# Nanobody variants against a Thermoflavifilum response regulator

The target is a response regulator receiver domain-containing protein from Thermoflavifilum.

Target sequence: MAQYPLKKIFLIDDDPIHQQIAVLMLQKAEVVKEVISFHEAQAALDYIRAHETEPEALPEVILLDLNMPVMDGWAFLDAFEQIRDGLLASVRIFIYTSSINYHDRLRAHQYPSVTGYLVKPLSREDIQRIADISHS

Starting nanobody binder, numbered sequentially: EVQLVESGGGLVQPGGSLRLSCAASGFTHPILAMAWFRQAPGKEREFVAESAKGWTPLYGASVVGRFTMSRDDSKNTVYLQMNSLRAEDTAVYYCAALVRLAGRITEMYWGQGTLVTVSS

Predicted starting complex, target first:
């Protein structure tokens, strides 16, 4: 695996423990130079809208939790699909969630921006899937 | 013409193994995922397994640890390796393909099924 194959990942998850675990795993594996954490989905969406023409501010990958208060992961995906154009069209989303039910999996397939569905906690295979984005 | 063709069903003793295959052909839209479902007599259809390129495989709770799904992208074929079979695994097994038609619109296509019987 190339050292730091990715420049920037956004991690959108309201759970501070899940945030800390994912950041440590990504840093230890040297997958990405910078992880930017958002504990609220709306804040991440606002940031993306404000920087949609700034390539260095935008992520290559978003790790998105499904269960969040106020704006959940599904609402984020709905909003992102409406603005996914220009530079945002290349942003890859991996759902990163505790959910293992098939209904959520089937629903995730409906979103063209979703590149994968990762079940918490990150496995070595999951980290490789994220890293492989740099080769596509 | 769209086709999903299952094979590999049959009669097997408890504790035995079978390998199912499903070959997809004639699809003009992208296949997002391929899956196995099963339906036992008098019961509703049950999710068994799903595989999608780049996605972690997903298994139904009743089969996790015993069944393994794999794929051969060069042949548009998926396989279901079924080990440690039990009488409760007796069912018609259906292959399914989830296809993206446009944007967020998807559709599920189904094979005709292959019968698996687990019996002494």
């Amino acid at each position: 695996m190339a050292q730091y194959p990715l420049k920037k990942i956004f991690l959108i998850d309201d759970d501070p423990i899940h945030q800390q675990i994912a950041v440590l795993m990504l840093q230890k594996a040297e997958v990405v130079k910078e992880v930017i954490s958002f504990h609220e989905a709306q804040a991440a969406l606002d940031y993306i809208r404000a920087h949609e023409t700034e390539p260095e501010a935008l992520p290559e990958v978003i790790l998105l939790d499904l269960n969040m208060p106020v704006m959940d992961g599904w609402a984020f995906l709905d909003a992102f699909e409406q603005i996914r154009d220009g530079l945002l069209a290349s942003v890859r989303i991996f759902i990163y969630t505790s959910s293992i039910n098939y209904h959520d999996r089937l629903r995730a397939h409906q979103y063209p921006s979703v590149t994968g569905y990762l079940v918490k906690p990150l496995s070595r295979e999951d980290i490789q899937r994220i890293a492989d984005i740099s080769h596509s | 013409e769209v086709q999903l063709v299952e094979s590999g069903g049959g009669l097997v003793q408890p504790g035995g193994s079978l390998r199912l295959s499903c070959a997809a052909s004639g699809f003009t839209h992208p296949i997002l995922a391929m899956a196995w479902f099963r339906q036992a007599p008098g019961k509703e259809r049950e999710f068994v397994a799903e595989s999608a390129k780049g996605w972690t495989p997903l298994y139904g709770a009743s089969v996790v640890g015993r069944f393994t799904m794999s794929r051969d992208d060069s042949k548009n074929t998926v396989y279901l390796q079924m080990n440690s079979l039990r009488a409760e695994d007796t069912a018609v097994y259906y292959c399914a393909a989830l296809v993206r038609l446009a944007g967020r619109i998807t559709e599920m296509y189904w094979g005709q099924g292959t019968l698996v019987t687990v019996s002494s």

All structures and binding effects here are computed predictions, not experimental findings.

## 1. W55L+R104S

With W55L+R104S, the binder is predicted to bind far less avidly than the starting design, which remains the running best. In CDR2, W55 lies against the target's R105, A108, H109 and V114 through Y117, and hydrogen-bonds to the T115 backbone. In CDR3, R104 forms a salt bridge with target D78 and contacts Q110 and Y111. The variant cannot be placed reliably. Both new side chains are smaller, and either could be responsible.

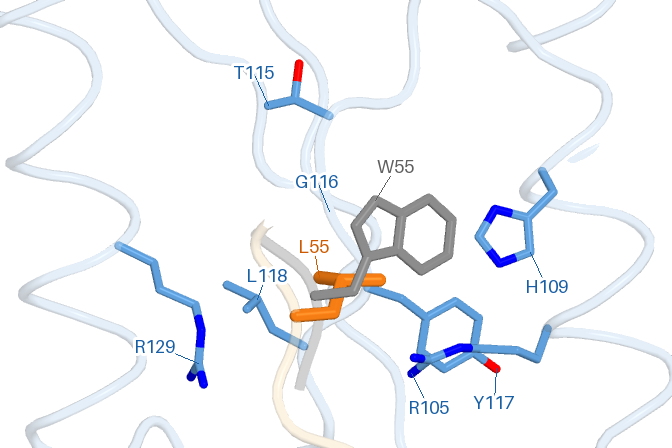
W55L overlaid on the earlier pose near target R105, H109 and Y117, with the old side chain gray, the new one orange and target residues blue. Here and below, any dashes link polar atoms that lie close in one sampled model; the discussion ignores those that don't recur across predictions.

## 2. R100N

The R100N variant is predicted to bind far worse than the running best. The CDR3 arginine rests against target P112 and hydrogen-bonds to the backbone of H109 and Q110. With asparagine, no dependable pose emerges. This replacement stands alone, so R100 evidently matters, probably because its length lets it reach those backbone carbonyls.

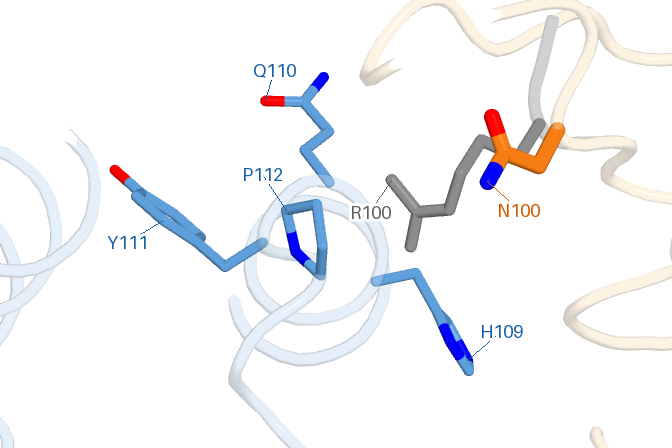
R100N overlaid on the earlier pose, with target H109 through P112.

## 3. W55I+L98F

W55I+L98F appears to impair predicted binding severely. Isoleucine lacks the broad ring and hydrogen-bond donor that W55 presents to the target. Phenylalanine adds bulk in CDR3, where L98 meets the target's L106 and H109. The model finds no convincing arrangement, so lost coverage and crowding both remain possible explanations.

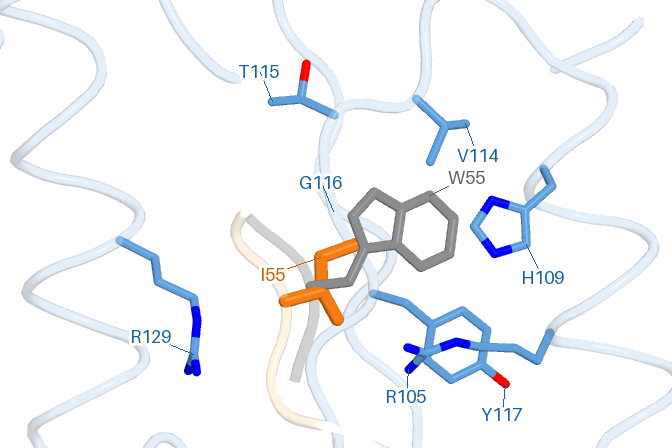
W55I overlaid on the earlier pose, with target R105, H109 and V114 through Y117.

## 4. L98V

With L98V, the binder is predicted to bind more avidly, and this variant becomes the running best. Valine keeps the contact with target L106 but gives up H109. Meanwhile, target Y102 gains a hydrogen bond from binder E50 and a contact with binder M108. The shorter hydrophobic side chain may let its neighbors settle closer against this target helix.

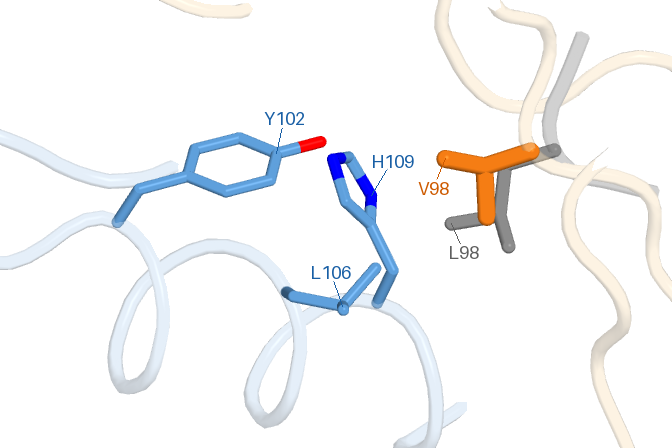
L98V beside target Y102, L106 and H109.

## 5. A33V+V98L

The A33V+V98L variant is judged far worse than the running best in predicted binding. In CDR1, V33 touches target H109 as alanine did, while the restored L98 only grazes L106 and H109. Binder M108 gains target L106, but binder L32, T56 and L58 lose their respective contacts with target H109, D126 and I100. Extra bulk may hold the surfaces apart. Undoing L98V presumably costs something, and the share due to V33 is uncertain.

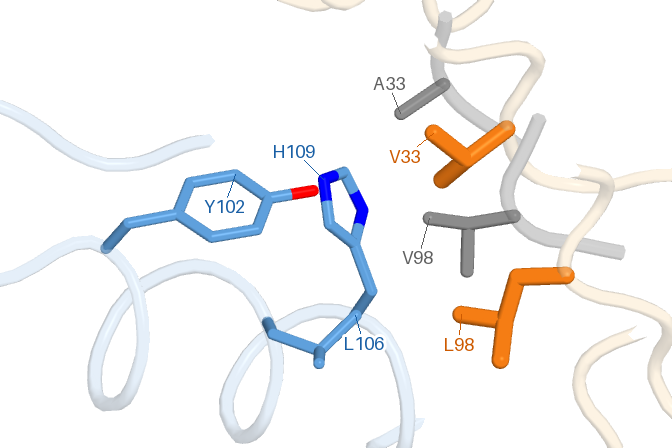
A33V+V98L near target Y102, L106 and H109.

## 6. A52N

A52N appears to weaken predicted binding and is set aside. In CDR2, alanine only brushes the target's R105 and H109. Asparagine hydrogen-bonds to R105, and binder V98 picks up H109. These gains do not explain the decline, a reminder that an added hydrogen bond need not improve an interface.

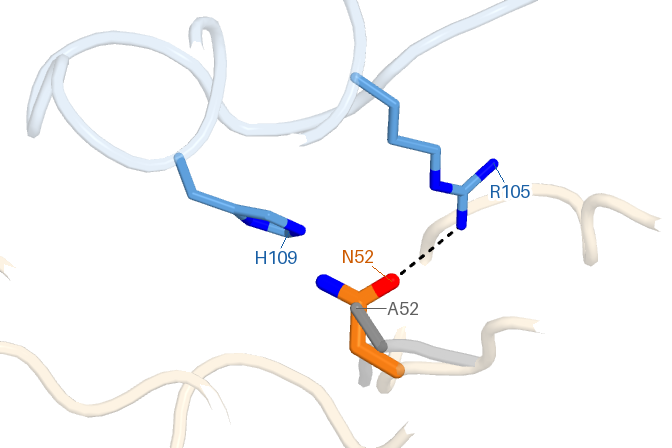
A52N beside target R105 and H109.

## 7. G54K+R100S

With G54K+R100S, the binder is expected to bind much less avidly. G54 in CDR2 skims the target's T115 and R129, and K54 makes a backbone hydrogen bond to R129. S100 loses the arginine's bond to the target H109 backbone and finds no lasting partner. Binder T106 also leaves target Q110, and binder M108 leaves target Y102. Given R100N, losing the arginine is a likely cause, though lysine's charge near R129 may contribute.

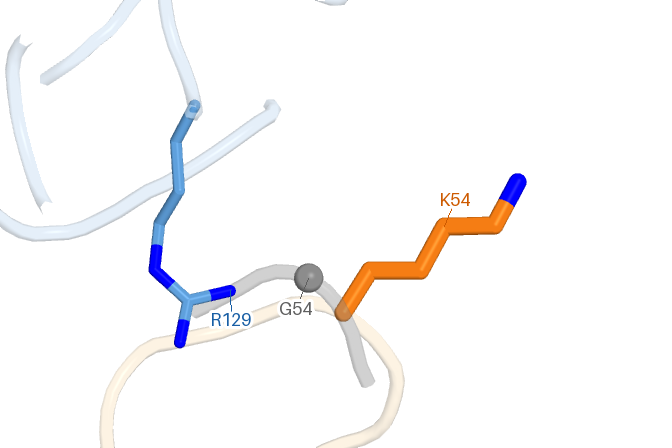
G54K beside target R129.

## 8. E50V+T56I

The E50V+T56I variant is expected to bind far worse than the running best. Both positions lie in CDR2. E50 forms a salt bridge with target R105 and hydrogen-bonds to Y102 and H109, while T56 hydrogen-bonds to target D126 and R129 and, through its backbone, R105. The variant has no trustworthy pose. Hydrophobic side chains would leave polar partners unsatisfied, but the two effects cannot be separated.

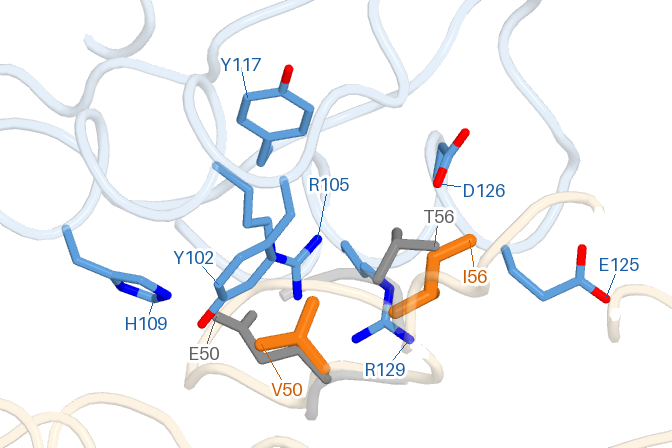
E50V+T56I overlaid on the earlier pose, with target Y102, R105, H109, D126 and R129.

## 9. G103R+T106V

G103R+T106V appears to improve predicted binding, and both CDR3 replacements join the running best. G103 hardly reaches the target's Q110 and P112, whereas R103 forms a salt bridge with E81 and hydrogen-bonds to its backbone, despite the like charge of target R84 nearby. V106 keeps threonine's contact with target Q110 and adds H109.

Elsewhere, binder V98 meets target H109, binder M108 meets target L106, and binder R104 trades packing against target Q110 for a bond to its backbone. The new charge pair and the more hydrophobic valine could each help.

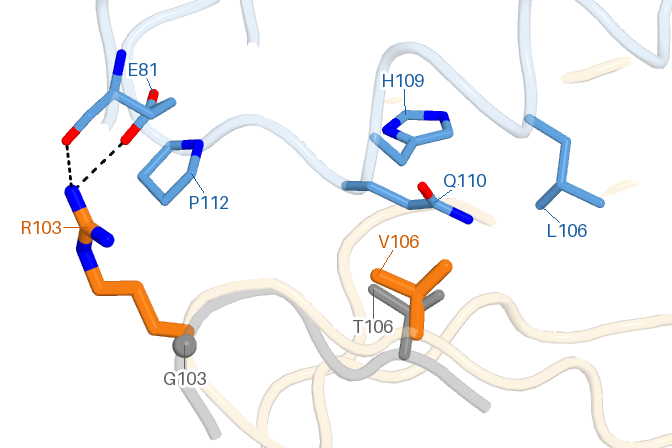
G103R+T106V with target E81, H109, Q110 and P112.

## 10. R104N+V106R

With R104N+V106R, the binder is predicted to bind far less avidly. R104 engages the target's D78, Q110 and Y111, but N104 holds none of them. R106 keeps target Q110 and loses H109, and binder R103 parts from target E81. Losing both salt bridges suggests that this stretch of CDR3 loosens, though either replacement might trigger that.

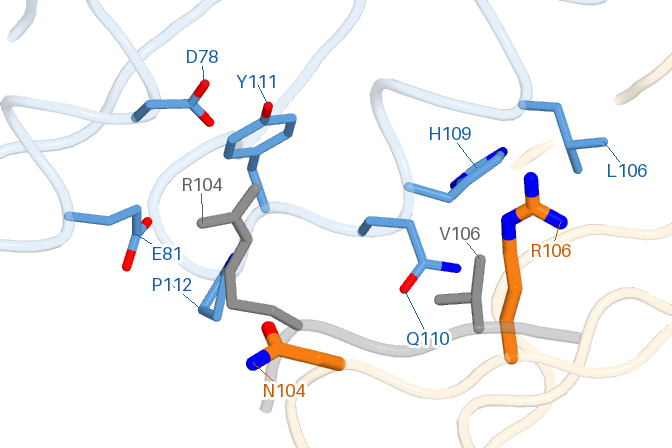
R104N+V106R with target D78, E81, H109, Q110 and Y111.

## 11. K53R+G54F

The K53R+G54F variant is judged better in predicted binding and becomes the running best. In CDR2, K53 has no persistent partner, and R53 only brushes the target's T115 and S136. G54 offers just a backbone bond to target R129, whereas F54 nestles against F94, T115, R129, D132 and I133 and bonds backbone to backbone with Y117.

Binder T56 also gains hydrogen bonds to the backbone of target Y117 and V119, suggesting that CDR2 pairs with this strand. Binder A33, E50 and W55 give up packing against target H109, R105 and V114, respectively. The contacts point toward phenylalanine as the main contributor, although it is not tested alone.

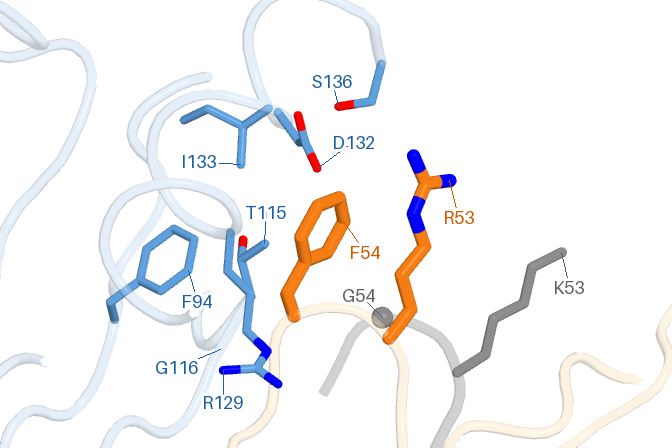
K53R+G54F with target F94, T115, R129, D132, I133 and S136.

## 12. F54L+R104I

F54L+R104I appears to reduce predicted binding. Leucine retains the target's F94 and R129 but loses T115, D132, I133 and the backbone bond with Y117. R104 by now only skims target E81, and I104 only skims Q110. Binder E50 and W55 recover their packing against target R105 and V114. The smaller footprint at 54 is the likelier cause, though R104I cannot be excluded.

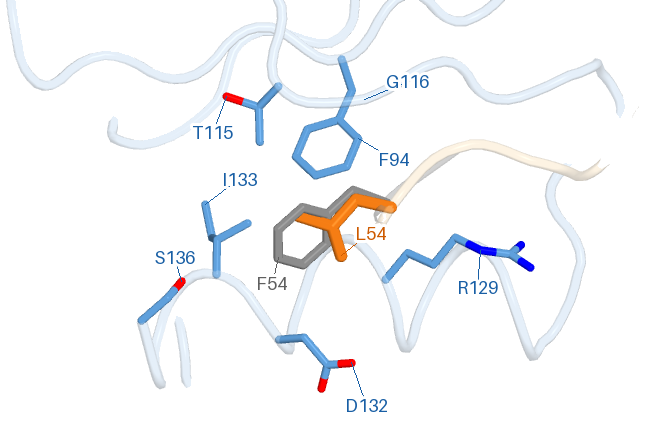
F54L with target F94, T115, R129, D132 and I133.

## 13. E50P+P57F

With E50P+P57F, the binder is expected to bind much less avidly. Proline removes the carboxylate with which E50 engages the target's Y102, R105 and H109. Phenylalanine replaces a CDR2 proline that lightly touches target R105 and R129. No credible pose results. Losing E50 is a plausible reason, but removing one proline and adding another could also reshape the loop.

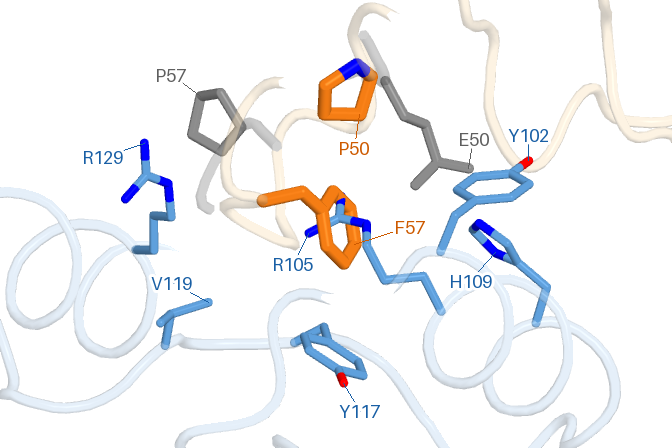
E50P+P57F overlaid on the earlier pose, with target Y102, R105, H109 and R129.

## 14. W55R+L58K

The W55R+L58K variant is predicted to bind far worse than the running best. W55 spans the target helix bearing R105 and the strand bearing Y117, while L58, also in CDR2, lies against target I100, Y102 and R105. The model cannot settle the variant on the target. Both replacements trade hydrophobic surface for positive charge near target R105, which probably suits this patch poorly.

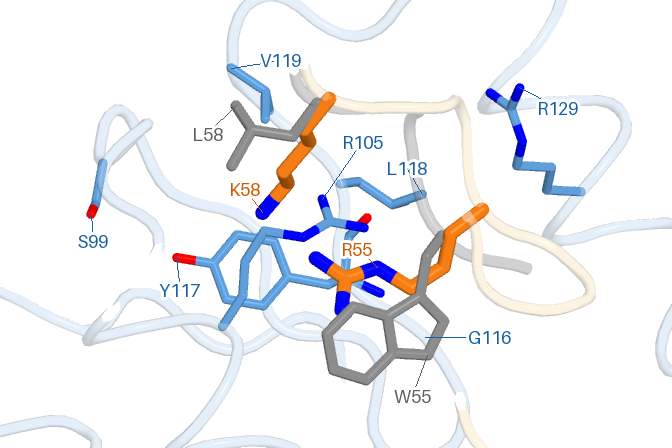
W55R+L58K overlaid on the earlier pose, with target R105, Y117 and R129.

## 15. L58S+R100I

L58S+R100I appears to impair predicted binding sharply. S58 gives up leucine's packing and merely grazes the target's R105 and R129, while binder I100 loses the arginine's hold on target H109 and P112. The binder shifts: its E50 and framework F47 leave target Y102, F47 moves onto target R105, and its F54 and W55 form new hydrogen bonds at target T115 and V114. Removing two anchors together may be what lets it slide.

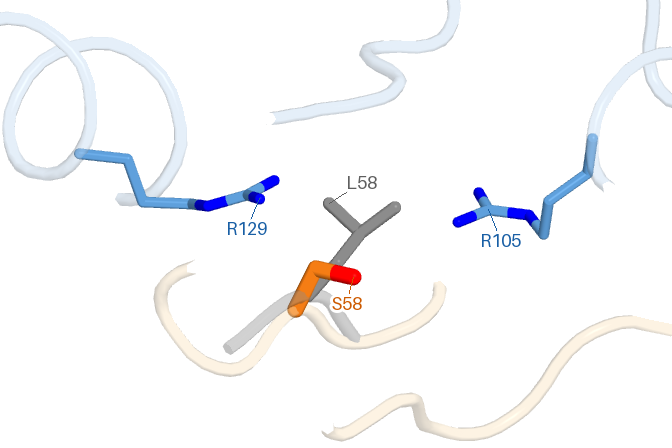
L58S near target R105 and R129, with the old binder overlaid on the new pose.

## 16. L58R

With L58R, the binder is predicted to bind far less avidly. Arginine still lies against the target's I100 and R105 but loses Y102, and binder T56 loses its packing and hydrogen bond with target V119. This lone replacement suggests that position 58 needs leucine's hydrophobic fit and tolerates positive charge beside R105 poorly, consistent with the lysine and serine variants.

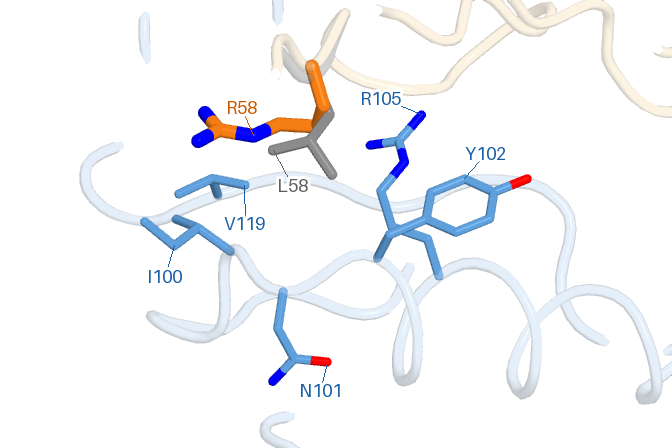
L58R with target I100, Y102, R105 and V119.

## The final design

The best design overall is variant 11, carrying K53R+G54F+L98V+G103R+T106V. Its modelled interface is confident, and it is predicted to bind far better than the starting design.

Final sequence: EVQLVESGGGLVQPGGSLRLSCAASGFTHPILAMAWFRQAPGKEREFVAESARFWTPLYGASVVGRFTMSRDDSKNTVYLQMNSLRAEDTAVYYCAAVVRLARRIVEMYWGQGTLVTVSS

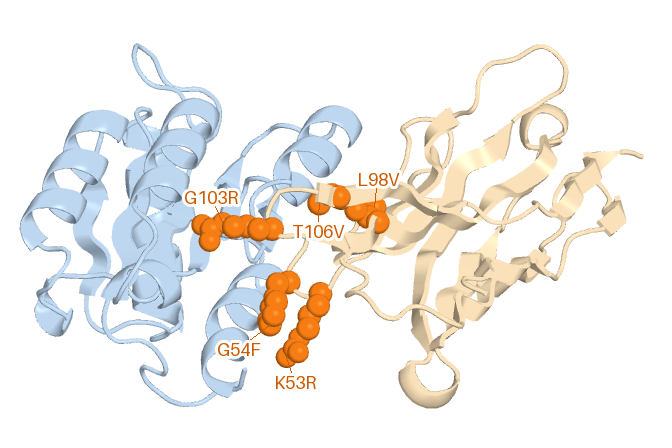
The whole final complex, with the target pale blue, the binder pale orange and side chains that differ from the start as orange spheres.

## What this target wants from a binder

The predictions favor a binder that covers the target helix from Y102 to Q110 and extends along the strand at Y117. In CDR2, they favor acidic E50 opposite target R105, a broad tryptophan at 55, hydrogen-bonding T56 along the strand and hydrophobic L58 against target I100 and Y102. Aromatic F54 suits the patch around target F94 and I133. Binder L32, F37 and F47 add packing against target H109 and Y102, though none is varied.

In CDR3, the predictions favor compact valine at 98 and a long arginine at 100 reaching the target H109 backbone. R103, facing target E81, and V106, against target Q110, are favored as a pair.

They disfavor replacing R100, putting positive charge at 58, enlarging A52 to asparagine and restoring leucine at 98. Variants that remove E50 or W55 or add bulk at 33 also fare badly, although those changes always come with a second replacement.